Mutating a minibinder against a fibroblast growth factor

The target was a fibroblast growth factor, or possibly one domain of it, from the soft corals of Malacalcyonacea.

Target sequence: MAYSITYYYDPDDFEIKIEEVDTLSEKAEIQKNIRFSTISAQLLPDPDWCKSFMGKRSSRRRRLVCRNGYYLAVHPNGTVKGTRCKSDPYTTLEIISVGAGLVKMLGVEAELFVTIDDSGVVRATDVDSEECVFEEAVIENFFSIYRSCRYSSERWLVSLDTKGNALTSWLGNSPCLESRSHFLAQIVSSA

Starting binder, 64 residues: MLSEKIDSTVIDLTNIFEELAEKFMKSSGKDKKKVYKQAMTVLAIIKILMVILKKVWKEEKKQQ

Computed backbone of the complex, before any changes:
Amino acid sequence: MAYSITYYYDPDDFEIKIEEVDTLSEKAEIQKNIRFSTISAQLLPDPDWCKSFMGKRSSRRRRLVCRNGYYLAVHPNGTVKGTRCKSDPYTTLEIISVGAGLVKMLGVEAELFVTIDDSGVVRATDVDSEECVFEEAVIENFFSIYRSCRYSSERWLVSLDTKGNALTSWLGNSPCLESRSHFLAQIVSSA
Amino acid sequence: MLSEKIDSTVIDLTNIFEELAEKFMKSSGKDKKKVYKQAMTVLAIIKILMVILKKVWKEEKKQQ
Repeated sequence: MAYSITYYYDPDDFEIKIEEVDTLSEKAEIQKNIRFSTISAQLLPDPDWCKSFMGKRSSRRRRLVCRNGYYLAVHPNGTVKGTRCKSDPYTTLEIISVGAGLVKMLGVEAELFVTIDDSGVVRATDVDSEECVFEEAVIENFFSIYRSCRYSSERWLVSLDTKGNALTSWLGNSPCLESRSHFLAQIVSSA
Repeated sequence: MLSEKIDSTVIDLTNIFEELAEKFMKSSGKDKKKVYKQAMTVLAIIKILMVILKKVWKEEKKQQ
């Protein structure tokens, strides 16, 4: 029995479901092409667009949980990593909107911005620069991806691996690694 | 500028979408279905506005 694993929301049953492929190659290829094409169209930013909206417009406090269950955490030593501990204070982010689809992500406790540097390393910095700007795009249902604006030609995405390490992925990566770059933005309630 | 107004609207709708996503996760029964439809409508509007925004912005840049 061959499986193609794709998560999708079924509105009739109100459940996230795994799609099984009955006609293996044709159905899987069609789903892969549709999803890949949609992501690619959303992730082709105009470089001038990214630079036009560097000032703060609004902000919101969120936790970003990866599809694999890790919460993105920003630590004071400049390390970005995943944790399964929802209550970890380093998981509270201020997502600062700097334009439509453009954000900076500030670790509230660490007071450091998430960045991808020129070597493709995911880290945090106190330098508020273009390297801290990400294109935020909703890809399917409620999940979003975060693509480097400064290094848009590299098509780098923030991701968390199965061990909780933060690393870059890129658009067009394999489907089994794609979920590592998919995040749900959960509201952080203020008390 | 029209592009700035569309930009501001997309930012507001993104916040609304994320509020609806959380409401969806906390709801059950009929309310869950209703919230899902609302969220997907907002998302569709965002996607349309993003396409329009990039076109309008490029046209405005050409007039400079």

The target's site lay largely on strands and loops. It included a hydrophobic patch (Val138, Phe142, Leu184), a basic stretch (Arg57, Arg60, Arg62), the small residues Gly99 and Ala100, and Trp49 with its acidic neighbours Asp46 and Asp48. The binder met this surface with two helices. All structures and binding effects described here were computed, and would need confirming by experiment.

1. Phe24Trp, in the binder's first helix, lowered predicted affinity relative to the starting design. Either ring rested against target Phe142, so the larger indole gained no new partner, while binder Asp7 lost its packing against target Ala100. These small changes did not clearly explain the loss.

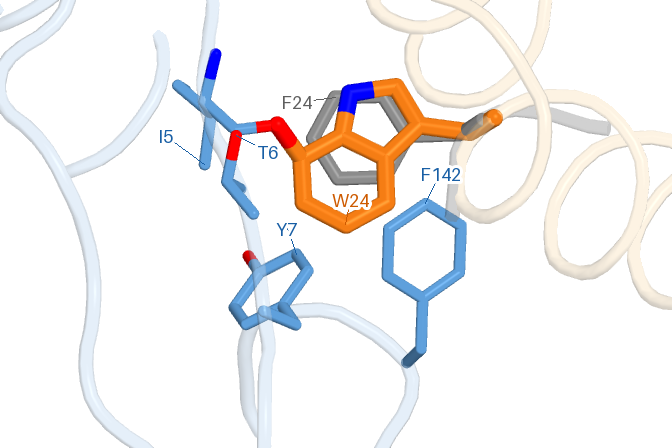
Phe24Trp near target Tyr7 and Phe142, with the old binder overlaid on the new pose, the old side chain gray, the new one orange and target residues blue. In every panel, a dashed line is a polar contact in that particular model; the text goes by what most predictions agree on, which may be fewer bonds.

2. With Leu43Trp in the second helix, binding was predicted to be compromised. Tryptophan touched target Val138 as leucine had, but the binder shifted and its Tyr36 lost a hydrogen bond to target Asn141. The indole was probably too bulky to fit without moving the helix.

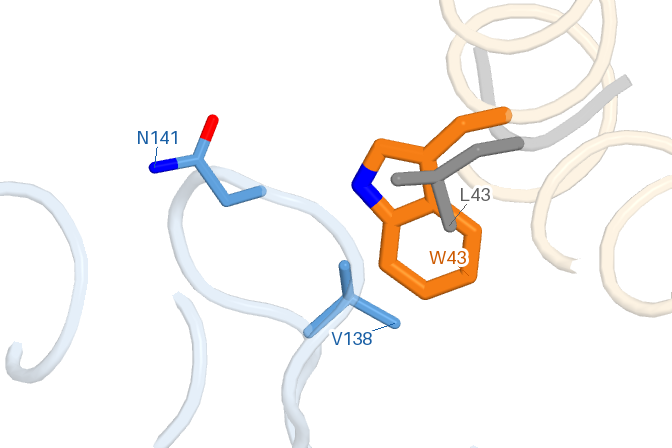
Leu43Trp beside target Val138 and Asn141.

3. The modelled complex bearing Lys58Arg was about as tight as that of the starting design, which was kept. Late in the second helix, lysine had only grazed target Asp46, whereas arginine formed a salt bridge with it. Binder Asp7 also lost its packing against target Ala100. Exposed ion pairs often add little, because water already solvates both charges well.

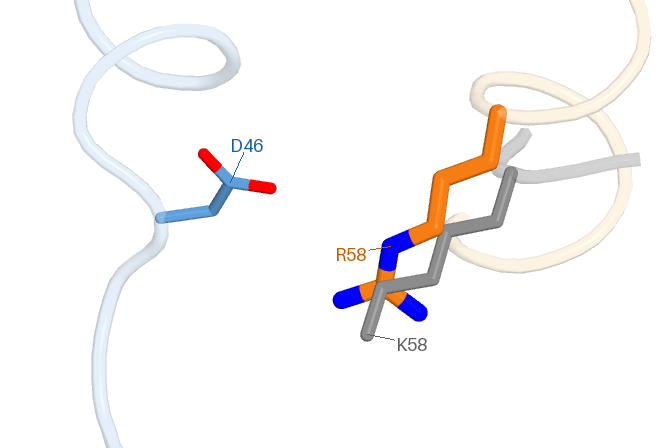
Lys58Arg beside target Asp46.

4. Given Leu20Arg + Lys47Arg, the design was expected to bind better, and it became the best design so far. Position 20, in the first helix, had no lasting contact with the target before or after. In the second helix, Lys47 had brushed target Val138, and Arg47 donated a hydrogen bond to that residue's backbone. This bond was a plausible contributor, but neither mutation was tested alone, so the gain belonged to the pair.

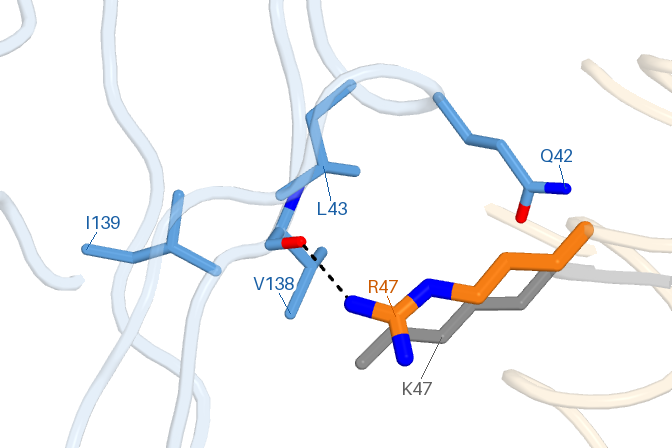
Lys47Arg among target Gln42, Leu43, Val138 and Ile139.

5. By prediction, Phe17Val was a large loss for binding compared with that double mutant. The first-helix phenylalanine had lain against target Val138 and Phe142, and valine scarcely reached either. Removing the ring probably left a hydrophobic gap, for which a new contact between binder Lys54 and target Pro45 did not compensate.

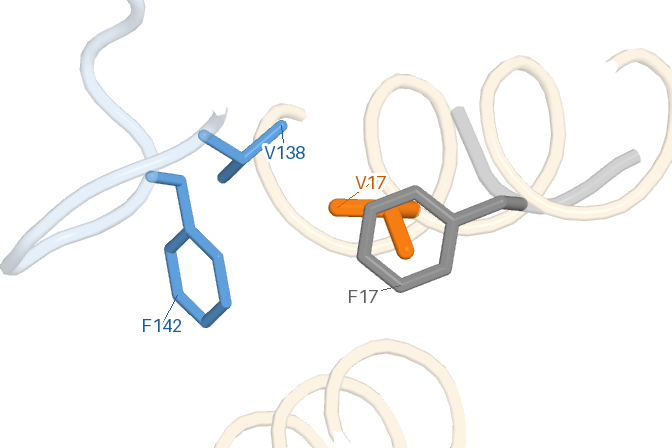
Phe17Val facing target Val138 and Phe142.

6. Met25Val sharply lowered computed affinity. From the first helix, methionine had reached target Tyr7 and Leu184. The mutant could not be placed reliably on the target, so its contacts were unknown. A short, branched side chain may have lacked the reach needed here.

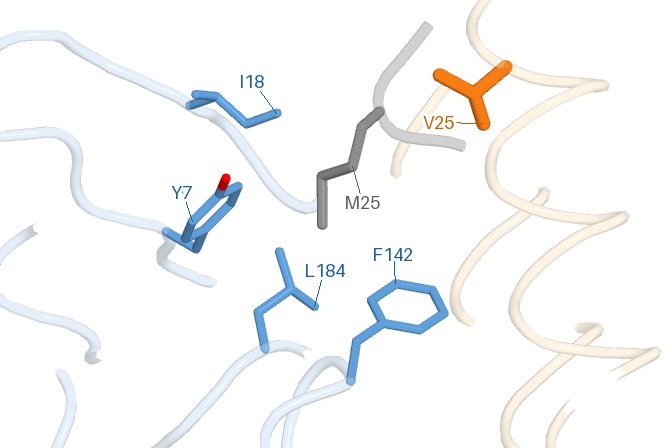
Met25Val, laid onto the earlier design's pose, near target Tyr7, Ile18, Phe142 and Leu184.

7. When Val10Ile was made in the first helix, modelled binding suffered. Valine had nestled against target Ala100, but isoleucine held no stable contact, although binder Phe24 and Trp57 gained contacts with target Phe14 and Phe53, respectively. Even one extra carbon seemed to spoil the local fit.

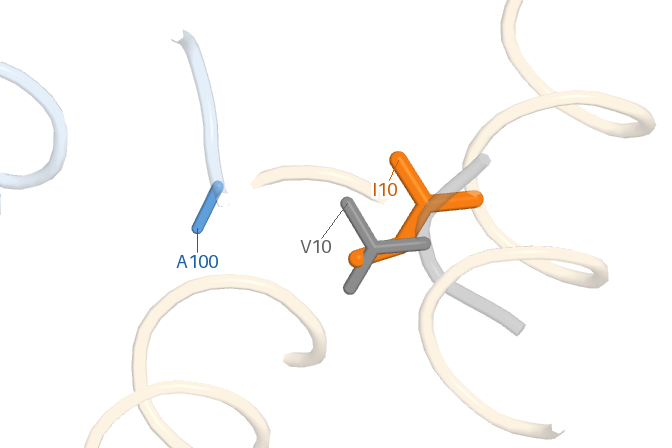
Val10Ile beside target Ala100.

8. The complex bearing Ala39Trp was predicted to be looser than with the best design so far. The second-helix alanine had sat against target Phe142, while tryptophan found no steady partner and the binder moved. Some contacts formed elsewhere, but binder Asp7, Ile11 and Tyr36 lost packing against target Ala100, Gly99 and Phe142, respectively. The space apparently suited a methyl group better than an indole.

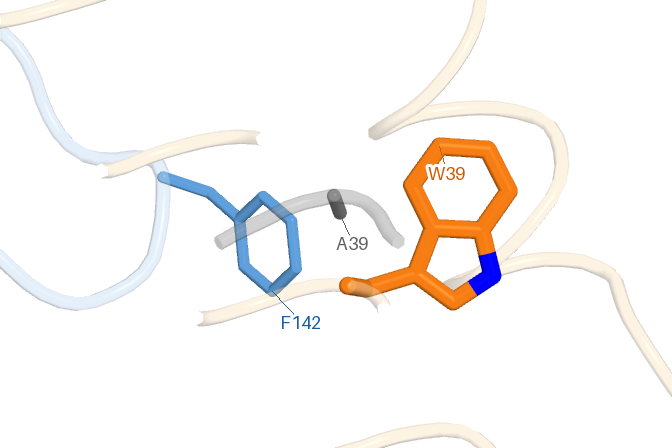
Ala39Trp near target Phe142, with the old binder overlaid on the new pose.

9. Given Val10Leu, the design was expected to bind far worse. Leucine only skimmed target Ala100, where valine had packed. The binder shifted, its Asp7 and Ile11 came away from target Gly99, and its Trp57 left target Asp48. Together with the isoleucine mutant, this suggested little room for anything larger than valine.

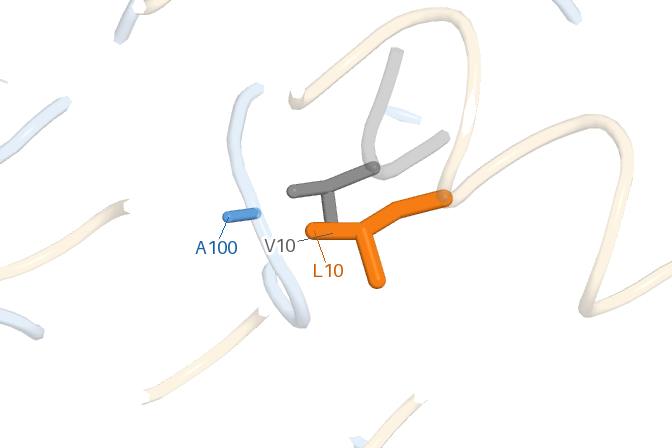
Val10Leu beside target Ala100.

10. As modelled, Lys58Glu was a large loss for binding. The lysine's faint contact with target Asp46 disappeared, the pose changed, and packing by binder Asp7 and Val10 around target Ala100 was lost. Since lysine and arginine had performed alike, repulsion between glutamate and this acidic part of the target was a reasonable inference.

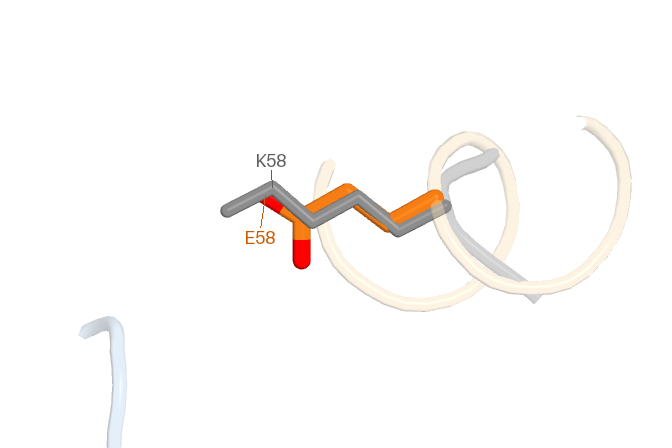
Lys58Glu, with the old binder overlaid on the new pose and no target residue close enough to draw.

11. Ser8Asp raised predicted affinity and was carried forward. In the first helix, serine had made no consistent contact with the target, whereas aspartate formed a salt bridge with target Arg57. The gain probably came from giving an unused position a charge complementary to the basic stretch.

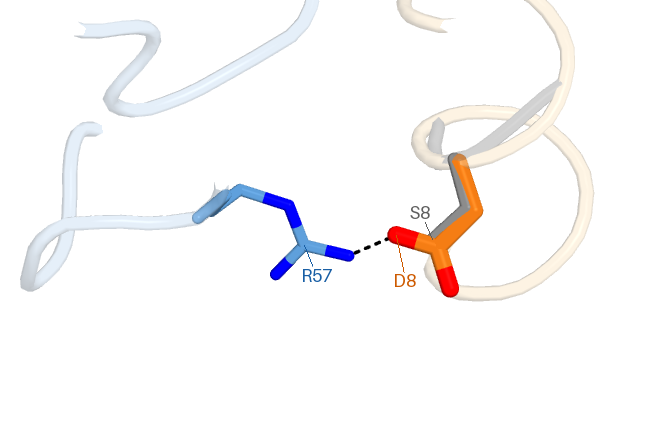
Ser8Asp near target Arg57, with the old binder overlaid on the new pose.

12. Once Asp7Ser was added, computed binding improved, giving a new best design so far. Serine kept the hydrogen bond to the backbone of target Ala100, but gave up the aspartate's salt bridge to target Arg57 and its packing against target Gly99 and Ala100. Elsewhere, binder Lys61 gained a salt bridge to target Asp48 as binder Lys54 lost one to target Asp46. With binder Asp8 already paired with the arginine, a second carboxylate may have been unnecessary and costly to desolvate.

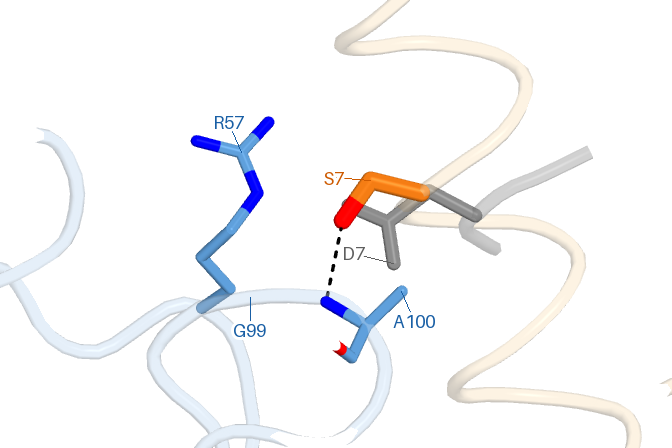
Asp7Ser beside target Arg57, Gly99 and Ala100.

13. The modelled complex bearing Lys54Ala was far looser than with the best design so far. This second-helix lysine had only a glancing contact with target Gln42, alanine had no steady one, and the pose shifted. The contacts did not explain so large a loss, though positive charge near the target's acidic residues may have mattered.

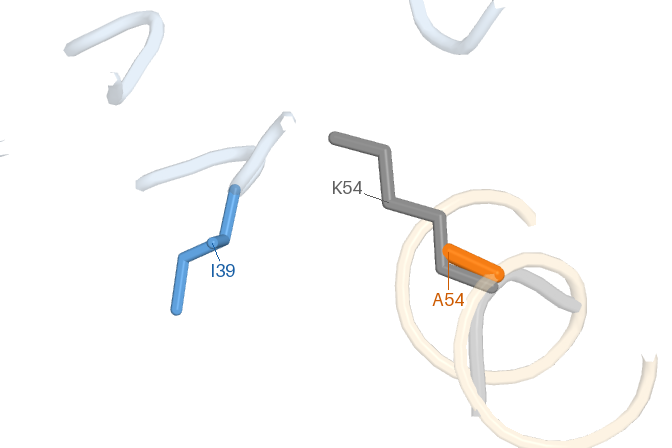
Lys54Ala near target Ile39, with the old binder overlaid on the new pose.

14. Given Met25Phe, the design was expected to bind better, and the mutation was kept. Phenylalanine retained the methionine's contact with target Leu184 and added one with target Phe142. Binder Lys54 also regained its salt bridge to target Asp46, while binder Lys61 lost its own to target Asp48. A large ring probably covered the hydrophobic patch more fully, consistent with valine's poor showing here.

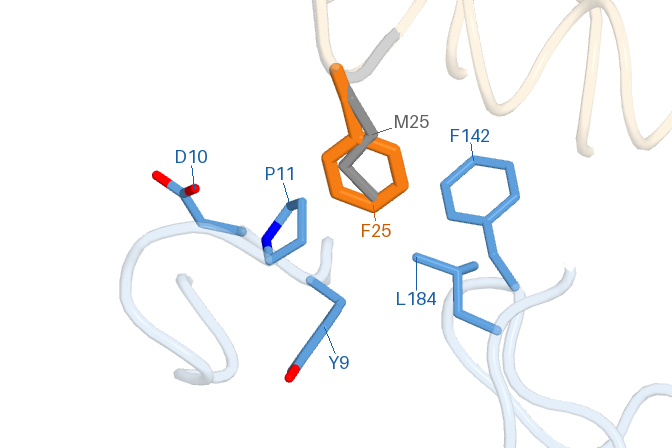
Met25Phe near target Tyr9, Phe142 and Leu184, with the old binder overlaid on the new pose.

15. By prediction, Phe25Tyr was close to a non-event for binding, so phenylalanine stayed. Tyrosine still touched target Leu184, but exchanged packing against target Phe142 for a hydrogen bond to the backbone of target Asn141. Binder Glu18 and Glu22 also gained contacts with target Ala185 and Ile187, respectively. The gains and the loss seemed roughly to cancel.

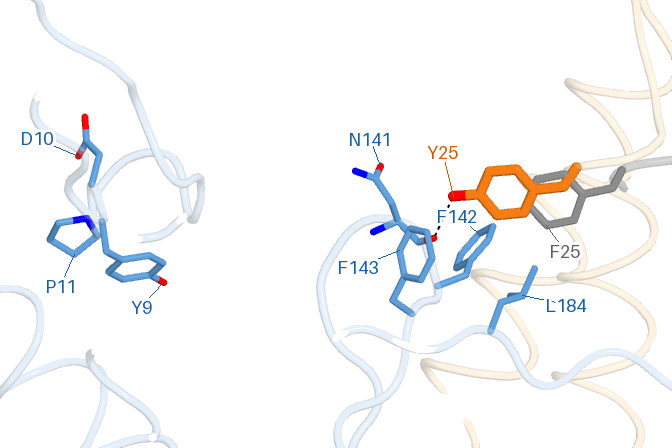
Phe25Tyr among target Asn141, Phe142 and Leu184.

16. Tyr36Phe left computed affinity about unchanged and was not adopted. The second-helix ring stayed against target Phe142 and also met target Tyr9. The tyrosine's original hydrogen bond to target Asn141 was already absent from the best design so far, which may explain why the hydroxyl was dispensable.

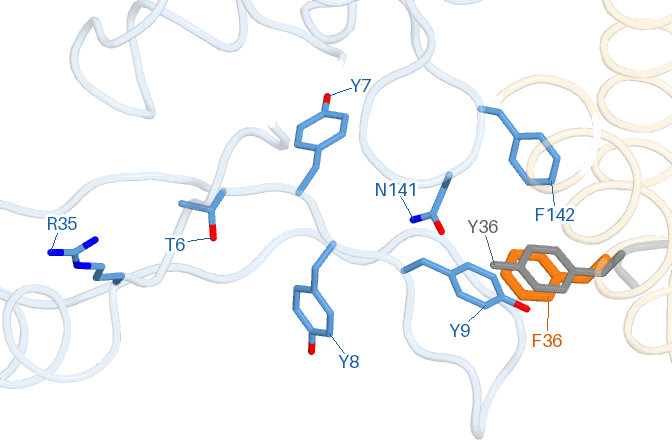
Tyr36Phe near target Tyr9, Asn141 and Phe142.

The best design overall was mutant 14, carrying Asp7Ser + Ser8Asp + Leu20Arg + Met25Phe + Lys47Arg. It was predicted to bind far better than the starting design, and its interface was modelled with confidence.

Final sequence: MLSEKISDTVIDLTNIFEERAEKFFKSSGKDKKKVYKQAMTVLAIIRILMVILKKVWKEEKKQQ

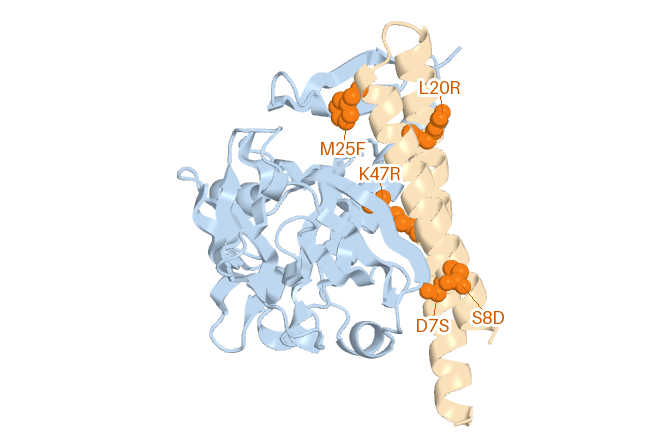
The whole final complex, with the target pale blue, the binder pale orange and the side chains that differ from the start as orange spheres.

Against this target, the predictions favored a closely fitted hydrophobic face over target Val138, Phe142 and Leu184. On the binder, that meant aromatic rings at positions 17 and 25, either tyrosine or phenylalanine at 36, and keeping Phe24, Ala39 and Leu43. Beside target Ala100, they favored compact binder residues, with serine at 7 and valine at 10.

They also favored complementary charge: an acid at binder position 8 for target Arg57, and basic residues at binder positions 54 and 58 near target Asp46. Binder Arg47, which bonded to the target's backbone, was favored in company with Arg20. Binder Glu18 paired with target Arg60 and Arg62, and binder Trp57 lay against target Trp49, but neither was varied. The binder changes to avoid, by these predictions, were tryptophan at 24, 39 or 43, a larger aliphatic residue at 10, shrinking 17 or 25 to valine, trimming 54 to alanine, and reversing the charge at 58.